Exploring a minibinder's interface with a Pseudomonadaceae phosphotransferase

The target, a phosphotransferase or one domain of it: EGERPALPRANLHADLFRDNVLFDGPHLAGLIDFYNACSGWMLYDLAITLNDWCSNADGSLDPARARALLAAYANRRPFTALEAEHWPSMLRVACVRFWLSRLIAAEAFAGQDVLIHDPAEFEMRLAQRQNVEIHLPFAL

The starting binder, 83 residues long: DPEIEDLADFLLFAQFLSPPSDDPEAARRAWQDPGELYVRVNRATRGRSRPERRRYFLESLERFLERRGGGSPALRRFLPLLR

Computed backbone of the complex, before any changes:
Amino acid sequence: EGERPALPRANLHADLFRDNVLFDGPHLAGLIDFYNACSGWMLYDLAITLNDWCSNADGSLDPARARALLAAYANRRPFTALEAEHWPSMLRVACVRFWLSRLIAAEAFAGQDVLIHDPAEFEMRLAQRQNVEIHLPFAL
Amino acid sequence: DPEIEDLADFLLFAQFLSPPSDDPEAARRAWQDPGELYVRVNRATRGRSRPERRRYFLESLERFLERRGGGSPALRRFLPLLR
């Protein structure tokens, strides 16, 4: 009884941004860019996905899209109590990861004419995630 | 919103397909295989309705899993929910 339940784990894409998903009209048709795949928490992969797919330009979450994604996921795999507890921090950790990676890229290419992703995008998202109002659909 | 439902299905299918692995190549294959399945299904179902595409996908997924010796117990509980 010294062991506690852990967050569910899986093989993660770890970079499931819109840029990495192929569409055929309105239909998801495939996926690219598996360089970041690794084992980890299922919830982390969901947080990465939601932060990109469900954020408005100002970094806030679109409530309708965020709740739809969470509901669709929960309908197929119900969340655990531990996941519900860690959801806000998982969103923030995912934001920090990409914010830092973009800051590092900006430093590495400073003063060059190279197009890089703007770190401010995830800085704004991280700021918005300090007060998370969209919770996991979890019922005891 | 069919875009969001497809995203959730894909995320979970790939996450459930095989046990987590510390080998980066195994983790990559766990995502590449379902990605390749989606490409094949999309090509075969171009122009069909969304319910027809989902049915074809589920049938293809079941054959894919049978050839690999099944899926995780979680995946087998998950499959009927995809309909």

In the starting model, the binder's first helix lay along a largely hydrophobic target surface that included Leu46, Trp53, Leu69 and Tyr73, with Asp45, Arg65 and Arg76 supplying charge. The following loop ran past target Asn11, and the second helix covered target Leu28 to Phe34. Every structure, contact and outcome here reflects a prediction model's judgment, and none was measured in a lab. Each step placed several mutations in the parent sequence, the best binder up to that point.

1. A8P + L12I + S18G underperformed in silico by a wide margin, and the model could not place the variant reliably. In the parent, binder Ala8 had rested on target Ala72, and binder Leu12 on target Tyr73, Arg76 and Arg77. Proline lacks the backbone NH that a helix needs, making A8P a plausible culprit.

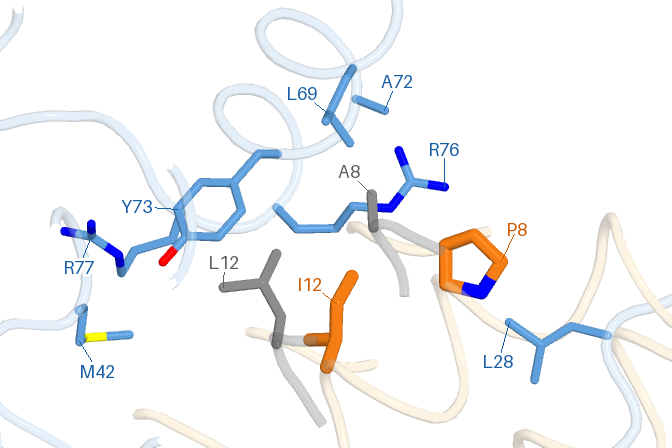
A8P and L12I overlaid on the parent's pose near target Ala72, Tyr73 and Arg76, with old side chains gray, new ones orange and target residues blue. These views use one predicted model apiece and draw its polar contacts as dashes; only those that persist from model to model count as bonds in the text.

2. D6S + Q15H + G35S far outperformed the start in silico and became the parent sequence. Binder Ser6 and Ser35 gained hydrogen bonds to the backbone of target Leu28 and Leu31, respectively. Binder His15 kept the glutamine's bond to target Asp45, lost the one to Tyr73 and added packing against Leu12 and Asp45. Small hydroxyl side chains may suit this exposed backbone, though the credit belonged to all three mutations together.

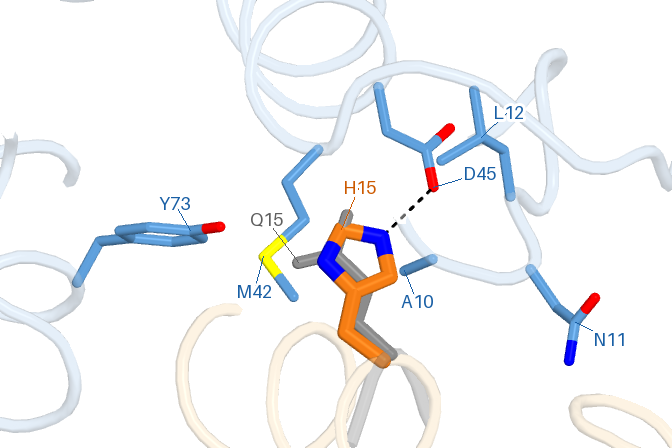
Q15H among target Ala10, Leu12, Met42, Asp45 and Tyr73.

3. With P2M + D22P + F78L, the design underperformed badly in silico. Binder Pro2 had sat against target Pro26, which methionine only grazed, and shrinking binder Phe78 to leucine removed its steady contact with target Arg76. Position 22 stayed marginal. Weaker packing at both ends of the interface may have been responsible.

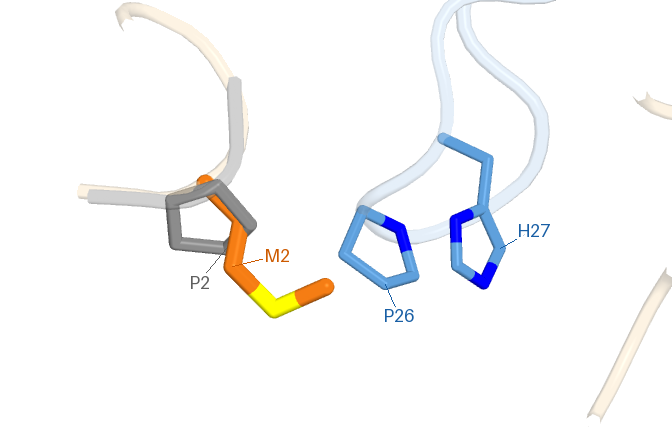
P2M beside target Pro26 and His27.

4. P19L + S21T + W31Y underperformed the parent in silico. Binder Tyr31 still lay against target His13 and Phe34, but lacked the tryptophan's contacts with Leu16 and Leu31 and its hydrogen bond to the Asn11 backbone. Binder Thr21 also lost a bond to target Asn11, while Leu19 kept one. Tyrosine probably could not reproduce the indole's breadth and NH placement.

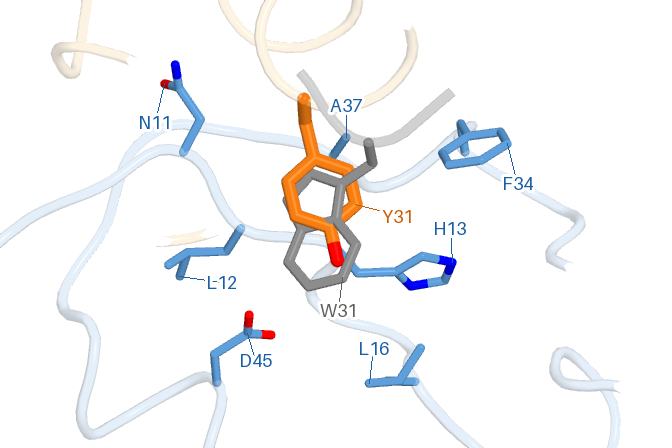
W31Y with target Asn11, Leu12, His13, Leu16 and Phe34.

5. A large drop in silico followed I4L + H15Y + A30D, which yielded no trustworthy complex. Binder His15 had nestled among target Ala10, Met42 and Asp45, where tyrosine may have been too long. A30D also put a charge where alanine had lain against target Asn11.

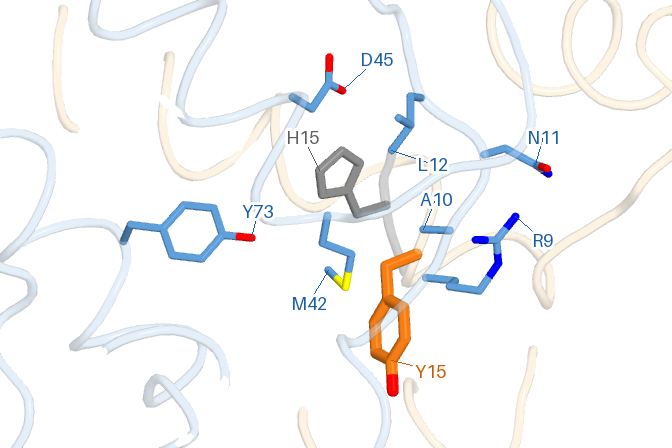
H15Y near target Ala10, Met42, Asp45 and Tyr73.

6. A30F + Q32M + L81Y also underperformed heavily in silico, leaving the binding mode uncertain. The original binder residues had touched target Asn11, Phe34 and Arg76, respectively. A phenyl ring in place of alanine's methyl could have crowded Asn11, but that mutation was never tested alone.

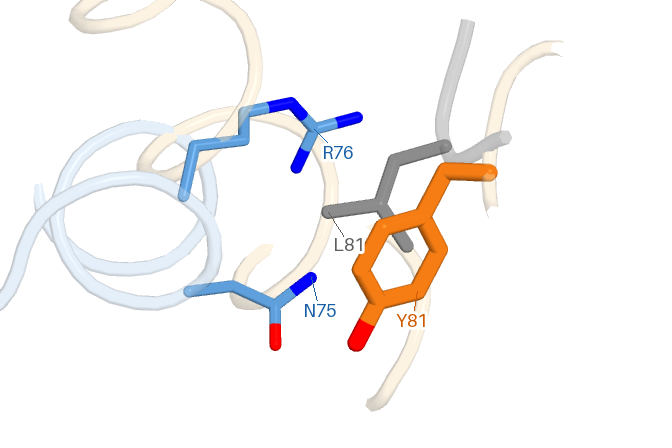
L81Y overlaid on the parent's pose beside target Asn75 and Arg76.

7. D1S + E3R + F16L outperformed the parent in silico and was carried forward. The binder gave up salt bridges from Asp1 to target Arg65 and from Glu3 to target Arg18. Its new Arg3 still lay on target Phe23 and Pro26 and added a hydrogen bond to the Gly25 backbone, while His15 picked up one to target Tyr73. Binder Leu16 only brushed target Met42, where phenylalanine had packed against Met42 and Arg77. The new hydrogen bonds may have outweighed these losses.

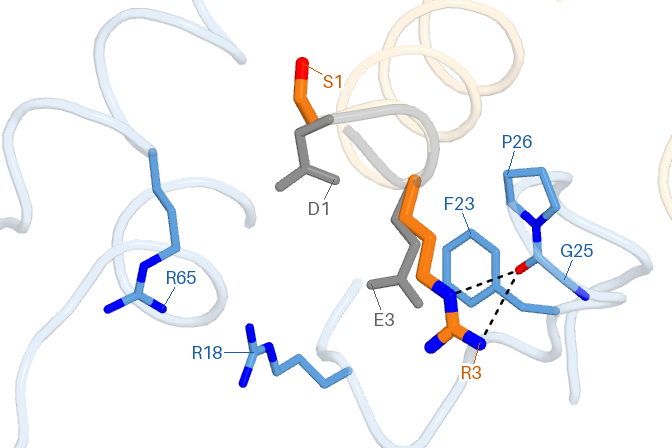
E3R and D1S with target Arg18, Phe23, Gly25, Pro26 and Arg65.

8. I4V + D9M + F78L fell far below the new parent in silico. Binder Met9 touched target Arg76 but could not form aspartate's salt bridge, and Val4 traded target Ala68 for Arg65. Binder Leu78 stayed on target Arg76 this time. Binder Ser6 and Val39 lost their hydrogen bonds to the target backbone, suggesting a shift that reached beyond the mutated sites.

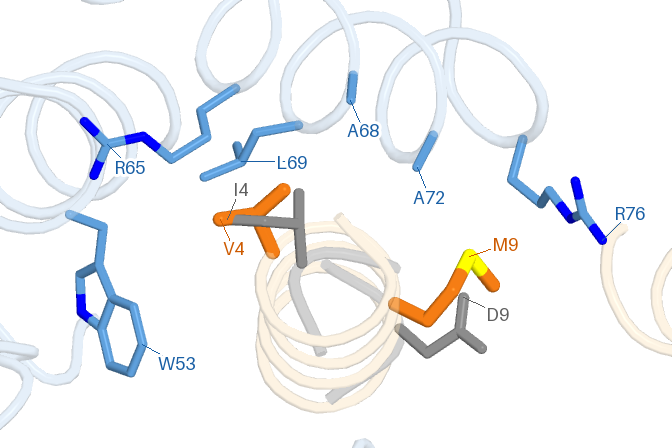
I4V and D9M near target Arg65, Ala68, Leu69 and Arg76.

9. For I4S + Q32F + R53H, the outcome was severe underperformance in silico, with no dependable docking. Serine removed most of the hydrophobic side chain that binder Ile4 had set against target Ala68 and Leu69. Histidine, shorter and usually neutral, was also an unlikely substitute for binder Arg53 in its salt bridge with target Asp24.

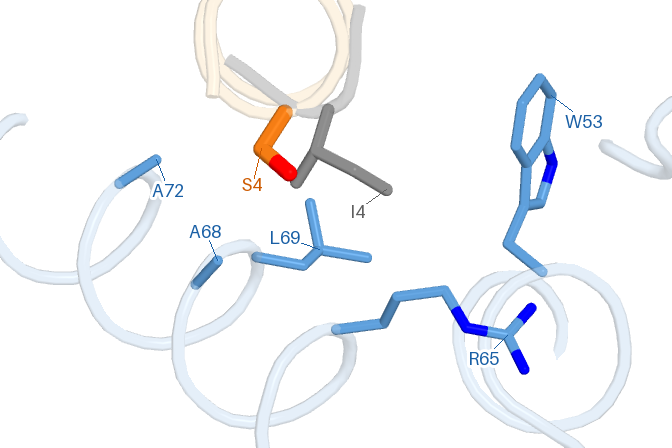
I4S beside target Trp53, Ala68 and Leu69.

10. P2N + D22E + L81M roughly matched the parent in silico and was not adopted. The longer binder Glu22 reached target Ser39 with a hydrogen bond, and Met81 touched target Asn75 as well as Arg76. Binder Asn2 largely lost proline's contact with target Pro26. These peripheral changes either cancelled out or mattered little.

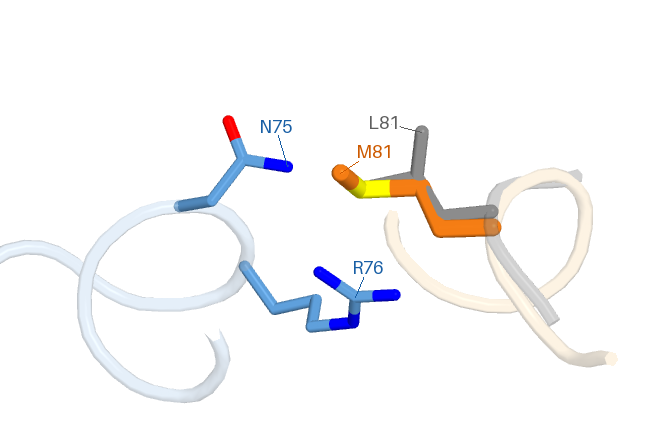
L81M next to target Asn75 and Arg76.

11. L7D + S21Y + W31I underperformed drastically in silico, and no convincing arrangement emerged. Binder Leu7 had packed against target Leu16, Thr49 and Trp53, a largely nonpolar setting where a carboxylate would be costly to bury. Isoleucine at binder position 31 also lacked the indole that had donated a hydrogen bond to target Asn11.

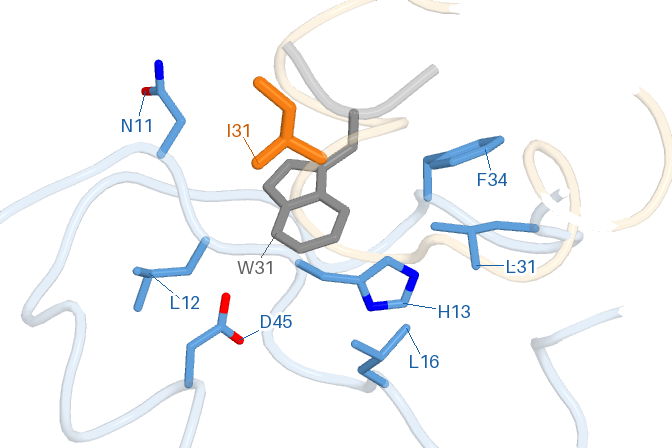
W31I overlaid on the parent's pose among target Asn11, His13, Leu31 and Phe34.

12. The L12N + Q32L + R83H variant trailed far behind in silico. Binder Asn12 formed a hydrogen bond to the backbone of target Tyr73 but lost leucine's contact with Arg77. Binder Leu32 stayed on target Phe34, and position 83 had hardly touched the target to begin with. The new bond perhaps failed to compensate for lost hydrophobic coverage.

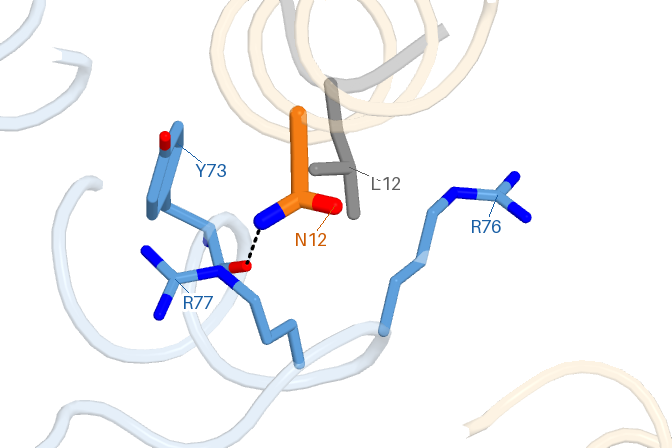
L12N with target Tyr73, Arg76 and Arg77.

13. R3E + L11G + H15R sharply underperformed in silico and could not be positioned with confidence. Glycine removed the binder side chain that had rested on target Asp45, Leu46 and Tyr73, and probably destabilized the helix too. Arginine might have paired with target Asp45, but it is much longer than histidine. Glu3 had been present in earlier, well-defined complexes, so it seemed the least likely cause.

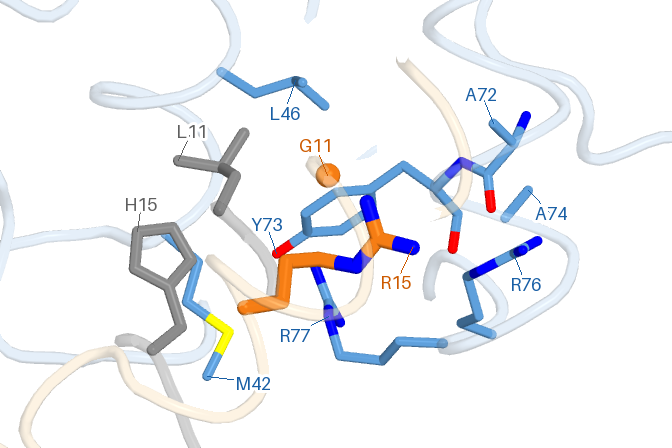
H15R and L11G overlaid on the parent's pose near target Met42, Leu46 and Tyr73.

14. I4L + L12V + F78Y performed on a par with the parent in silico, so the parent stayed. Binder Val12 retained target Tyr73, Arg76 and Arg77, and binder Tyr78 remained on Arg76. Binder Leu4 moved from target Ala68 and Leu69 to Arg65. These conservative swaps were tolerated together, hinting that I4L was not the main problem in step 5.

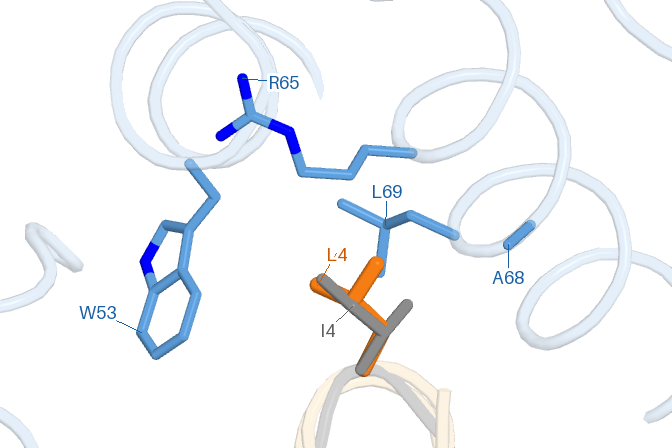
I4L among target Trp53, Arg65, Ala68 and Leu69.

15. F10Y + L11A + S21H underperformed greatly in silico, without a credible bound structure. As in step 13, binder Leu11 was cut back, which likely left a gap over target Leu46 and Tyr73. F10Y also added a hydroxyl to a ring that had rested on target Leu28 and Leu31.

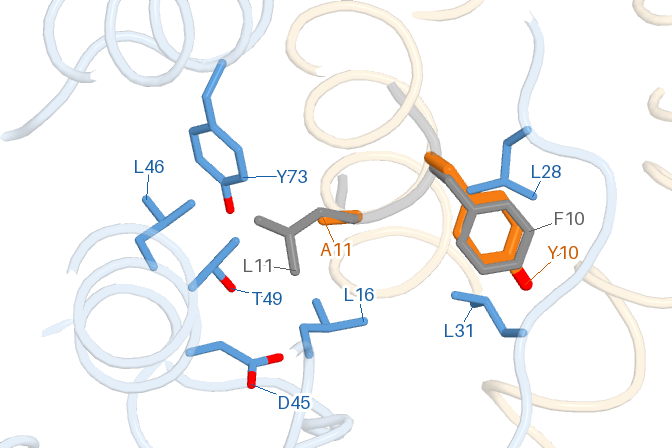
L11A and F10Y with target Leu28, Leu31, Leu46 and Tyr73.

16. S21A + A27V + L81F came out well below the parent in silico, a large loss. Binder Ala21 kept its backbone bond to target Asn11 and added one to Ser39, while Val27 and Phe81 kept their partners. Elsewhere, binder Arg50 lost its hydrogen bond to target His27. The contacts did not explain so steep a decline.

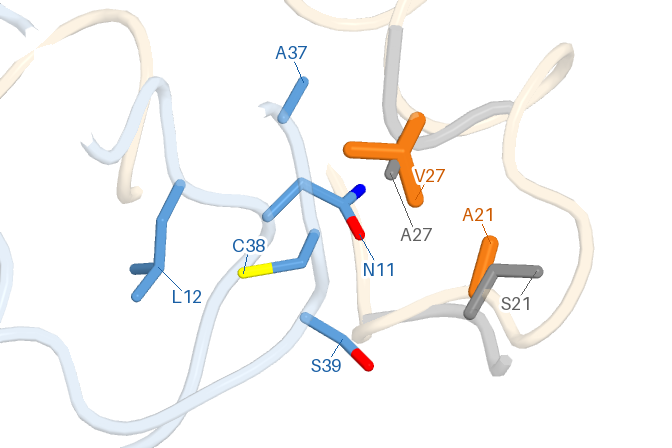
A27V and S21A near target Asn11, Ala37, Cys38 and Ser39.

17. R3I + I4V + S6H strongly underperformed in silico. Binder Ile3 reached target Trp53 but left Pro26 and could not supply arginine's hydrogen bond to Gly25. Binder His6 bonded to the backbone of target Pro26 instead of Leu28, while Val4 kept isoleucine's partners. The original polar contacts appeared to fit this target loop better.

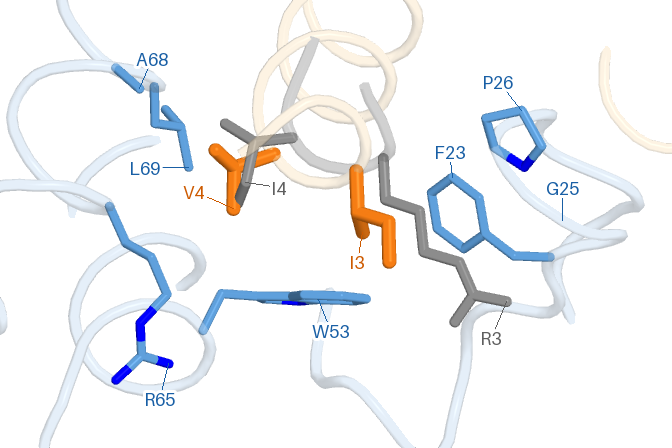
I4V and R3I near target Phe23, Gly25, Trp53 and Leu69.

18. L12F + L16I + S18E was another big underperformer in silico. Binder Phe12 touched the same target residues as leucine had, Ile16 lost a faint contact with target Met42, and Glu18 bonded to target Asn11 through its backbone. Phenylalanine's bulk may have nudged the helix, but the contacts offered no clear answer.

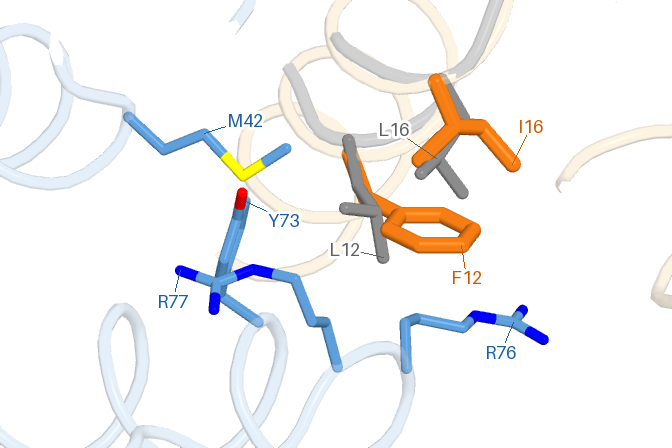
L12F and L16I with target Met42, Tyr73, Arg76 and Arg77.

19. R3F + L16M + S35F underperformed the parent substantially in silico. Binder Phe35 spread onto target Leu28 and Gly30 but gave up serine's hydrogen bond to Leu31. Binder Phe3 kept only target Phe23, Ser6 lost its bond to target Leu28, and Met16 stayed marginal. Added hydrophobic surface apparently did not make up for the missing hydrogen bonds.

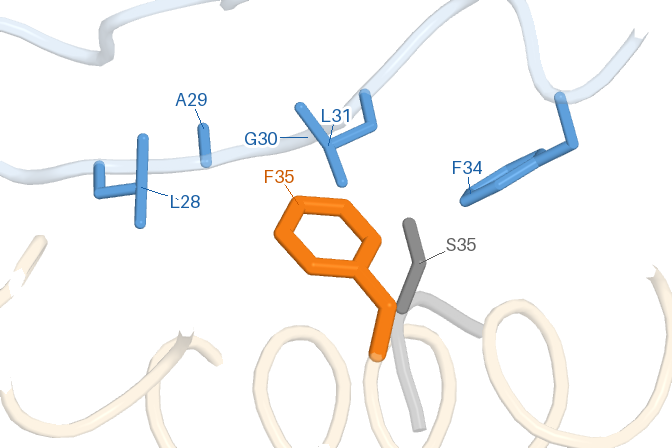
S35F against target Leu28, Gly30, Leu31 and Phe34.

The best design came from step 7 and carried D1S + E3R + D6S + Q15H + F16L + G35S. It far outperformed the start in silico, with a confidently predicted interface.

Its sequence: SPRIESLADFLLFAHLLSPPSDDPEAARRAWQDPSELYVRVNRATRGRSRPERRRYFLESLERFLERRGGGSPALRRFLPLLR

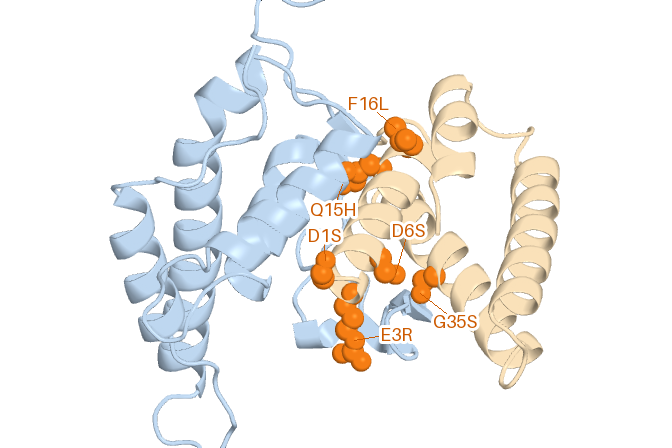
The final complex, with the target pale blue, the binder pale orange and side chains that differ from the start as orange spheres.

Since mutations always came in groups, the lessons for single positions are inferences. The predictions favor a hydrophobic face on the binder's first helix: isoleucine or leucine at position 4, Leu7 against target Trp53, Phe10 against target Leu28 and Leu31, Leu11 against target Leu46 and Tyr73, and leucine or valine at position 12. On the second helix, they favor binder Trp31, which packs broadly and bonds to target Asn11, with alanine kept at positions 27 and 30.

Around that core, the predictions favor well-placed polar groups. Binder Arg3, Ser6 and Ser35 reach the target backbone at Gly25, Leu28 and Leu31, while binder His15 meets target Asp45 and Tyr73. Target Arg76 appears to suit an acid at binder position 9 and an aromatic ring at 78, and target Asp24 pairs with binder Arg53.

The changes to avoid, by these predictions, are proline within the first helix, charged or very small residues on its hydrophobic face, longer side chains at position 15, and hydrophobic replacements for the residues that hydrogen-bond to the target's backbone.